The starting design is a 68-residue minibinder that lays two helices against a flavin reductase domain protein from Carboxydothermus.

Target: MAKGLNYLANSVALLGYRDREQGNFTTVAWITQVSVKPPMVLVNVAPGRYAYQKIKESGEFTLAILSEEQKEIADFCGKNSGAKVDKIKELNLPVVPGEKVSAPKLTTAIANLECRLVQEIPVGDHIVLVGEVVADDVPNPAKRPLIFHQWKYLD

Starting binder: SAEEDFLLEYNDLIAMMTELAMMYLYYGPGMSKERRAEIINSMKDVAKQIRDALAENPKIVAELIRRQ

A model of the two together, with the target as the first chain:
């Protein structure tokens, strides 16, 4: 196994998707920008994940970029299945609908990216989801980002 | 269907457990004691969710076993 991989530092986001009345979220850290024009991002998901099935159905998703203060939200959304748990209701998350996509935005996030799925690429044991950013907002630009490094959240 | 709903939940939980197990086995020696304990606790939480999903769907589980 390549132990050096745990030294990649990643932004942490909630992957938002259409589900139930207001949507749902799961926590992701394997995310990055992959294009400037048009603006595009990728997110890696395991193919068995509920979020992937919902995104495959809708063709749309959001990324809510989390701040250091949101570690507990990230933990909860990463360890509970959205198939059983409505995380927005359970945590009373402050959400609004996407402007251009049928997926939720988190109003307390640093920023939200609204994405249309443009490509799925199976790579090893994951699927790379490539999304074009069709709308965004930055409700909390001054907050410090939550970073995942060495398999833990940095302080 | 009830079977489809069960499989969506079950497959999600198995994928989550697989990721946690890989974290612990592959990267565990480089972690603090506190972080390793957090991963174990997360695995316990996911394991409970798996057990609850199985217990809540006994007819579906019995049928899936029969198809083996």
């Amino acid at each position: 196994m390549a132990k050096g991989l745990n030294y990649l530092a990643n932004s942490v986001a909630l992957l938002g998707y259409r589900d139930r009345e207001q949507g749902n979220f799961t926590t992701v850290a394997w995310i990055t920008q992959v294009s400037v024009k048009p603006p595009m991002v990728l997110v890696n998901v395991a193919p068995g994940r509920y979020a992937y099935q919902k995104i495959k159905e809708s063709g749309e998703f959001t990324l809510a970029i989390l701040s250091e203060e949101q570690k507990e939200i990230a933990d909860f959304c990463g360890k509970n299945s959205g198939a059983k748990v409505d995380k927005i209701k359970e945590l009373n998350l402050p959400v609004v609908p996407g402007e251009k996509v049928s997926a939720p935005k988190l109003t307390t996030a640093i920023a939200n990216l609204e994405c249309r799925l443009v490509q799925e690429i199976p790579v090893g044991d994951h699927i790379v989801l490539v999304g074009e950013v069709v709308a965004d907002d930055v409700p909390n630009p001054a907050k410090r980002p939550l970073i995942f490094h060495q398999w833990k959240y940095l302080d | 269907s009830a079977e489809e709903d069960f499989l969506l939940e079950y497959n999600d939980l198995i994928a989550m457990m697989t990721e946690l197990a890989m974290m612990y086995l592959y990267y565990g020696p480089g972690m603090s004691k506190e972080r390793r304990a957090e991963i174990i606790n997360s695995m316990k939480d996911v394991a409970k969710q798996i057990r609850d999903a199985l217990a809540e769907n006994p007819k579906i589980v019995a049928e899936l076993i029969r198809r083996q």

Helix 1 makes most of the contact. Binder residues L8 through M16 sit against the target's G48 to Q53 and K79 to K84 stretches, while M23, Y26 and Y27 reach its W151 and N-terminus. Helix 2 adds polar contacts with target K79, K84 and W151.

The structures here are computed, and every verdict on binding is a prediction drawn from the modelled interface, not a measurement. Each variant is compared with the baseline, the best design up to that point.

## Variant 1: M22K

M22K likely makes the binder tighter than the starting design. The methionine, on helix 1, has no lasting contact with the target, whereas lysine forms a salt bridge with target D125. Binder Y27 also settles against target L5, and binder R35 against target W151. The new charge pair is the probable source of the gain, and K22 joins the baseline.

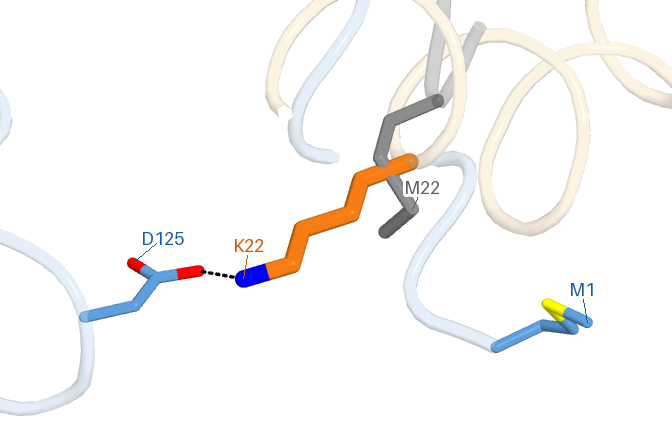
M22K near target M1 and D125, with the old side chain in gray, the new one in orange and target residues in blue. Dashes in these pictures mark polar contacts in a single prediction; the text goes by what most predictions agree on, which may be fewer bonds.

## Variant 2: L20K

For the L20K variant, we'd expect weaker binding than the baseline's. This helix 1 leucine has no consistent target partner, and lysine only grazes target G78. Binder E19 gains a hydrogen bond to target H126, so the contacts don't explain the decline. Leucine may matter for the binder's own packing, and it stays.

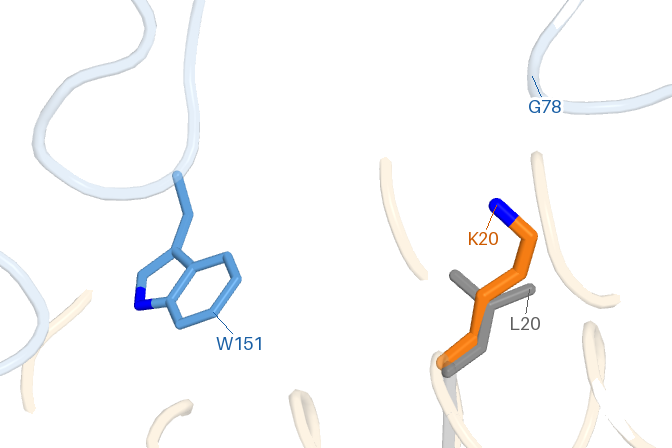
L20K with target G78 and W151.

## Variant 3: E9D and Y27W

If E9D and Y27W are engineered into this binder, the target should find it a much looser partner. The shorter D9 keeps target A83, loses K84 and hydrogen-bonds to S81. At the other end of helix 1, Y27 rests against target A2 and L5, and tryptophan extends that to K3, N6 and W151, with a backbone hydrogen bond to N6.

A broader footprint is evidently no guarantee of a better fit. Neither change can be blamed individually, and both are dropped.

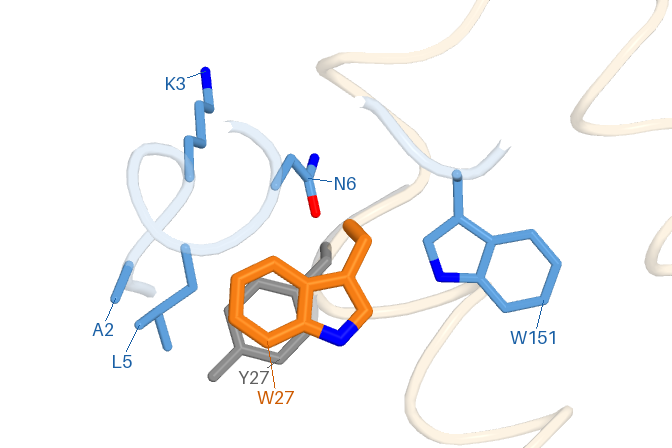
Y27W with target A2, K3, L5, N6 and W151.

## Variant 4: M23L

Following M23L, the modelled complex shows essentially unchanged binding. Methionine and leucine both lie against target W151, and either hydrophobic side chain seems adequate beside its broad indole ring. The baseline keeps M23.

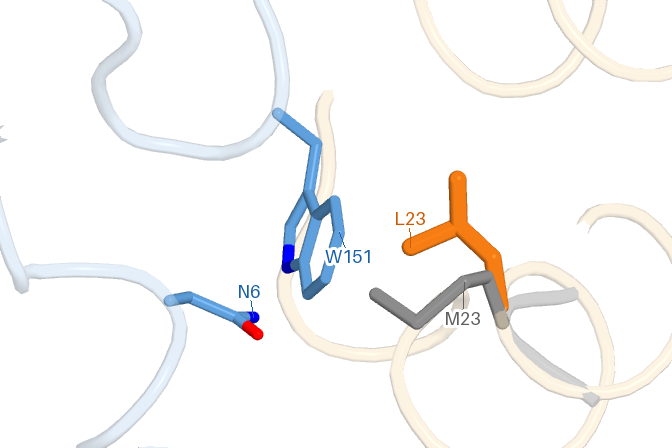
M23L with target N6 and W151.

## Variant 5: R35T and D45S

Against the target, R35T with D45S makes for a better binder in the prediction. Both positions are on helix 2. Threonine gives up the arginine's hydrogen bond to the backbone of target W151 but still touches that residue. D45, whose starting salt bridge to target K79 has faded to a glancing contact, becomes a serine that is just as marginal.

Nearby, binder S42 gains a hydrogen bond to K79. The smaller side chains may let the helix seat more comfortably, though we can't divide the credit between them. Both enter the baseline.

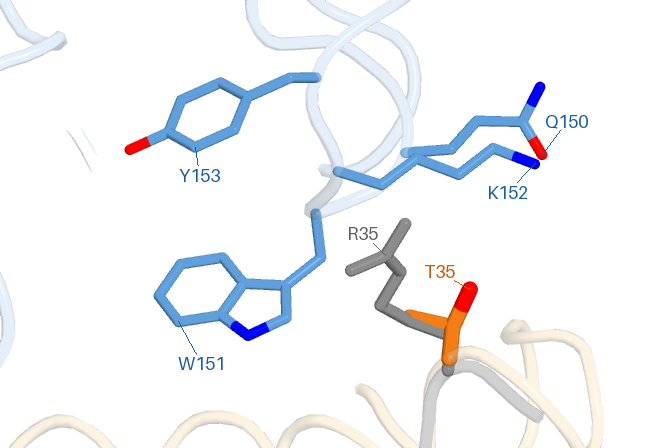
R35T with target Q150, W151, K152 and Y153.

## Variant 6: D12A

D12A is expected to weaken binding severely. From helix 1, the aspartate forms a salt bridge with target R49 and hydrogen bonds to S81 and the backbone of Y50, while its own backbone bonds to that of G48.

With alanine, the model can no longer place the binder reliably. A methyl group offers neither charge nor hydrogen-bond acceptors, which suggests that the carboxylate anchors the interface. D12 stays.

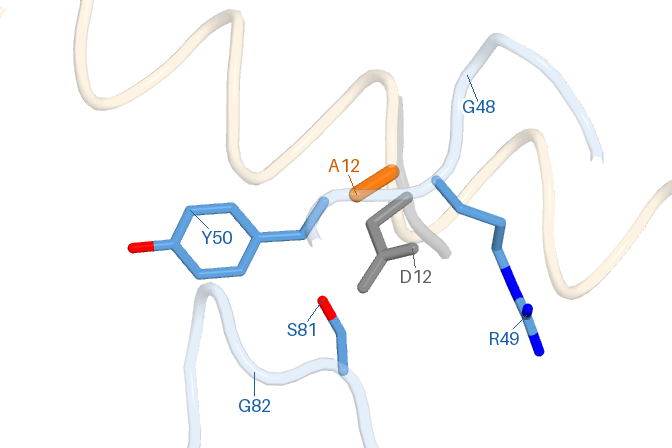
D12A with target G48, R49, Y50, S81 and G82.

## Variant 7: S42Y

S42Y likely leaves the binder neither tighter nor looser than the baseline. On helix 2, serine's hydrogen bond to target K79 gives way to a tyrosine that bonds to the G78 backbone and leans on K79 and W151. Binder L20 also comes up against W151. The exchange appears to be an even one, and S42 is retained.

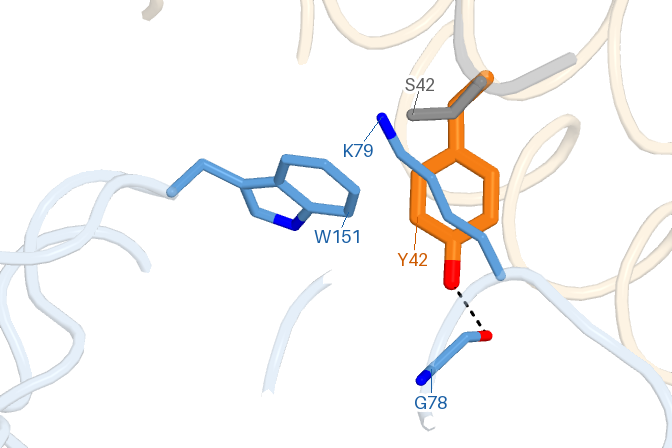
S42Y with target G78, K79 and W151.

## Variant 8: A15S

For the A15S variant, we'd expect binding on par with the baseline's. Alanine sits against target G48 and R49, a helical turn from binder D12, and serine does the same. The hydroxyl seems small enough to fit but finds no hydrogen-bond partner on the target. A15 remains.

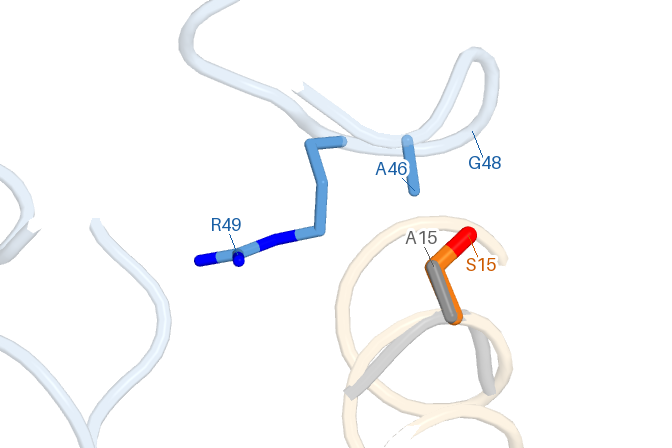
A15S with target A46, G48 and R49.

## Variant 9: A15T and Q49D

With A15T and Q49D built in, the target will probably find the binder a looser partner. Threonine keeps the contacts with target G48 and R49. On helix 2, binder Q49 hydrogen-bonds to the backbone of target K79, whereas aspartate merely brushes N80 and K84.

Aspartate is shorter and lacks glutamine's amide donor, which could account for the decline. So could a branched threonine in a close-fitting spot. Neither change is kept.

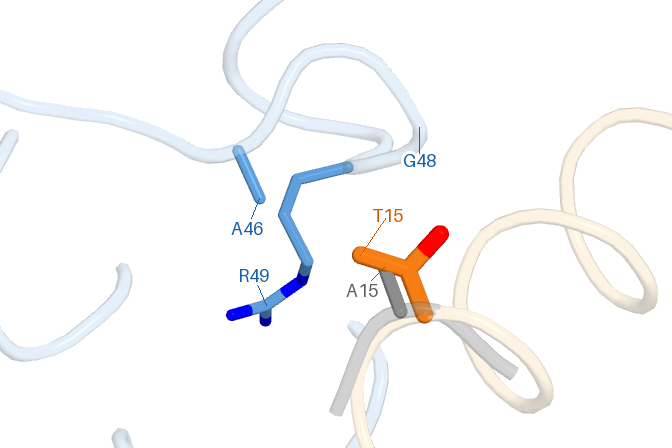
A15T with target A46, G48 and R49.

## Variant 10: M16W

Following M16W, the complex is predicted to show badly impaired binding. The flexible methionine on helix 1 fits against target R49, K79, N80 and S81, but tryptophan keeps only R49. Binder S42 loses its hydrogen bond to K79, and a new salt bridge from binder E19 to target R49 fails to compensate. The rigid ring is probably too bulky for this site, so M16 stays.

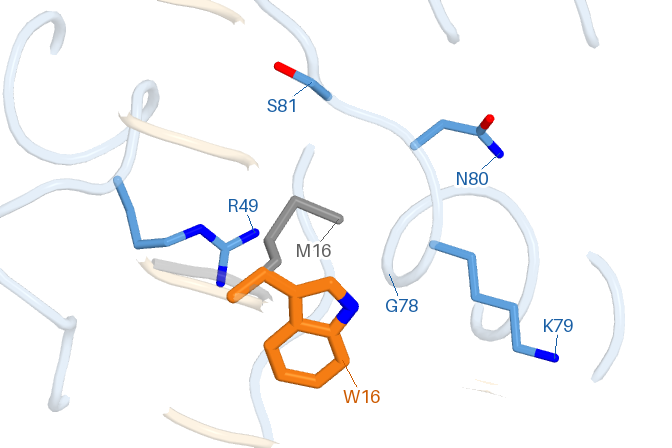
M16W with target R49, G78, K79, N80 and S81.

## Variant 11: E19R and L20E

E19R with L20E makes for a worse predicted binder. Binder E19 only skims target H126, while arginine reaches W30 and W151. Next door, L20 makes faint contact with W151 in this baseline, as does its glutamate replacement. The bond from binder S42 to target K79 disappears.

This again puts a charge in place of L20, which may be costly, but the arginine could also contribute. Both changes are discarded.

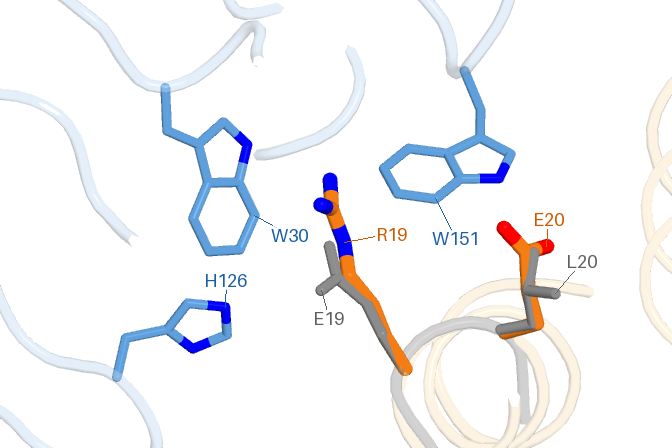
E19R and L20E with target W30, H126 and W151.

## Variant 12: L20I

L20I is expected to weaken binding. Isoleucine loses leucine's light touch on target W151, which seems too little to explain the result. Since the replacement is also hydrophobic, charge cannot be the whole story at this position. Leucine's shape or its strong preference for helices may support the binder's fold, and L20 remains.

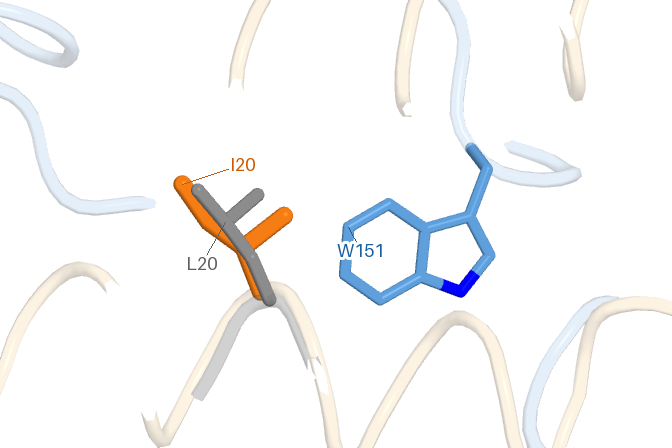
L20I with target W151.

## Variant 13: M16I and M23R

M16I with M23R likely leaves the binder about as tight as the baseline. Isoleucine touches only target R49, while arginine takes over methionine's contact with W151. Binder Y27 gains target W151, and binder Q49 bonds to N80. Meanwhile, binder E9, Y26 and S42 lose their links to target A83, M1 and K79, respectively.

I16 sheds the same contacts as W16 without the pair suffering a similar decline, which supports bulk as tryptophan's problem. The baseline is unchanged.

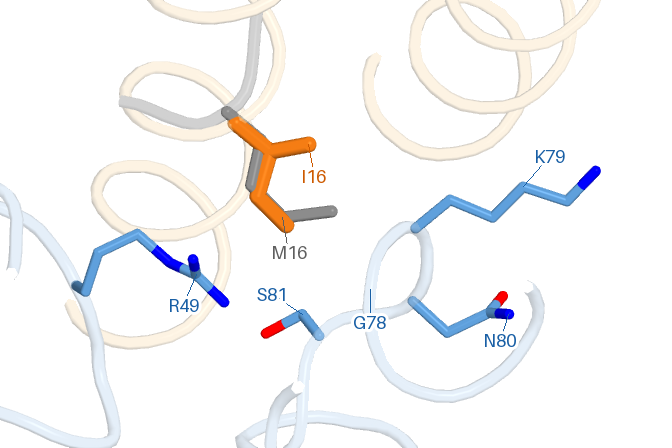
M16I with target R49, G78, K79, N80 and S81.

## Variant 14: M23R and A37L

For M23R with A37L, we'd expect binding comparable to the baseline's. Arginine again lies against target W151, plausibly because its long side chain and flat, charged tip both suit an aromatic ring. Position 37, on helix 2, stays clear of the target as alanine or leucine. Neither change is adopted.

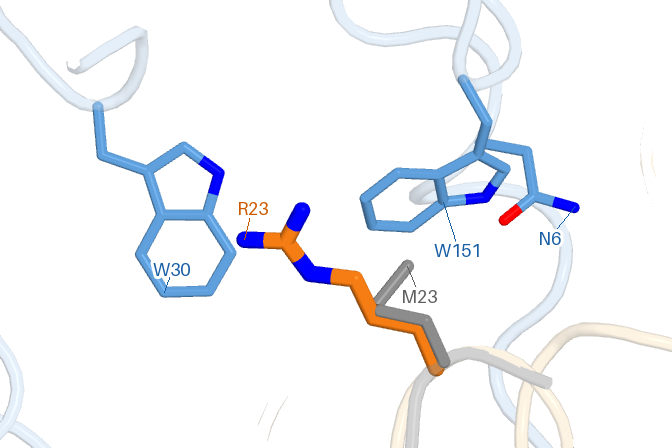
M23R with target N6, W30 and W151.

## Variant 15: E9Q and I39L

If E9Q and I39L go into this binder, the target should find it much the same partner. Glutamine preserves glutamate's contacts with target A83 and K84, hinting that the charge is dispensable. On helix 2, leucine loses the contact I39 makes with target W151.

Binder Q49 gains a hydrogen bond to the backbone of target S81, while binder D12 no longer fits as closely against that serine. These shifts may cancel out, and the baseline stands.

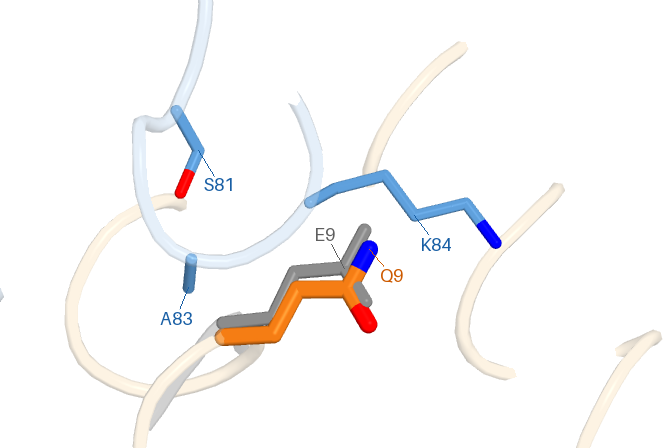
E9Q with target S81, A83 and K84.

## Variant 16: Y27K

Following Y27K, the modelled complex shows impaired binding. In this baseline, the tyrosine nestles against target M1, A2, L5 and N6, with a backbone hydrogen bond to N6. Lysine merely touches N6. A slender, charged chain probably cannot cover this largely nonpolar patch as the ring does, so Y27 stays.

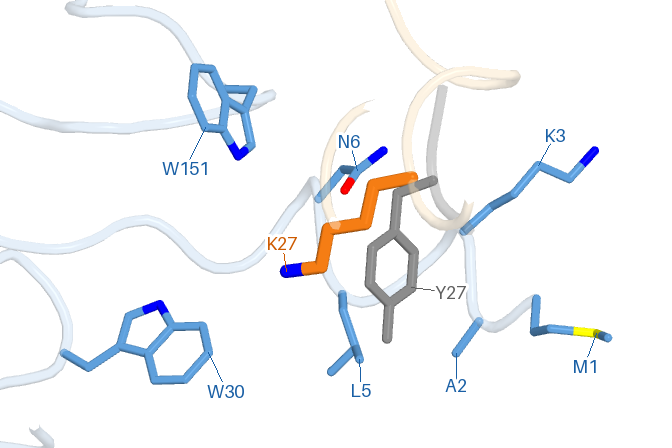
Y27K with target M1, A2, K3, L5, N6, W30 and W151.

## What this target wants

The best design overall carries M22K, R35T and D45S. It has a confidently modelled interface and is predicted to bind far better than the starting design.

Final binder: SAEEDFLLEYNDLIAMMTELAKMYLYYGPGMSKETRAEIINSMKSVAKQIRDALAENPKIVAELIRRQ

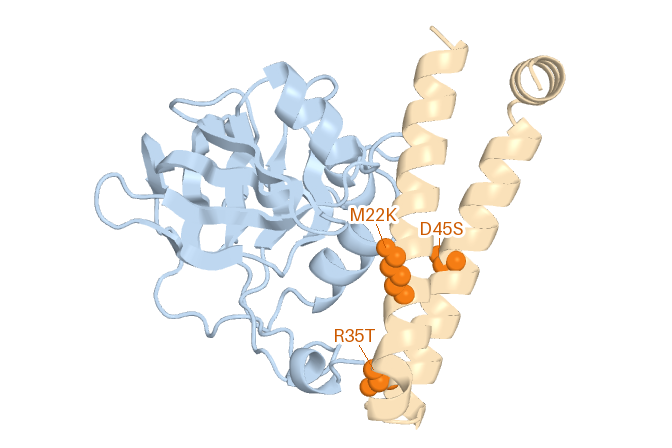
The final complex, with the target in pale blue, the binder in pale orange and side chains that differ from the start as orange spheres.

The predictions favor a binder anchored by aspartate at position 12, where it engages target G48, R49, Y50 and S81. Around it, they favor a small residue at 15 and a moderately sized hydrophobic one at 16. Farther along helix 1, lysine at 22 pairs with target D125, and tyrosine at 27 covers the target's N-terminus. Position 23 is more forgiving, with methionine, leucine and arginine all able to lie against target W151.

On helix 2, the models prefer T35 and S45 as a pair, with serine or tyrosine at 42 and glutamine at 49 reaching the backbone or side chains around target K79.

They argue against removing the carboxylate at 12, crowding 16 with tryptophan, trading the ring at 27 for lysine, or replacing L20, however little it touches the target. The pairs E9D with Y27W and A15T with Q49D are also disfavored, though the responsible change in each remains unknown.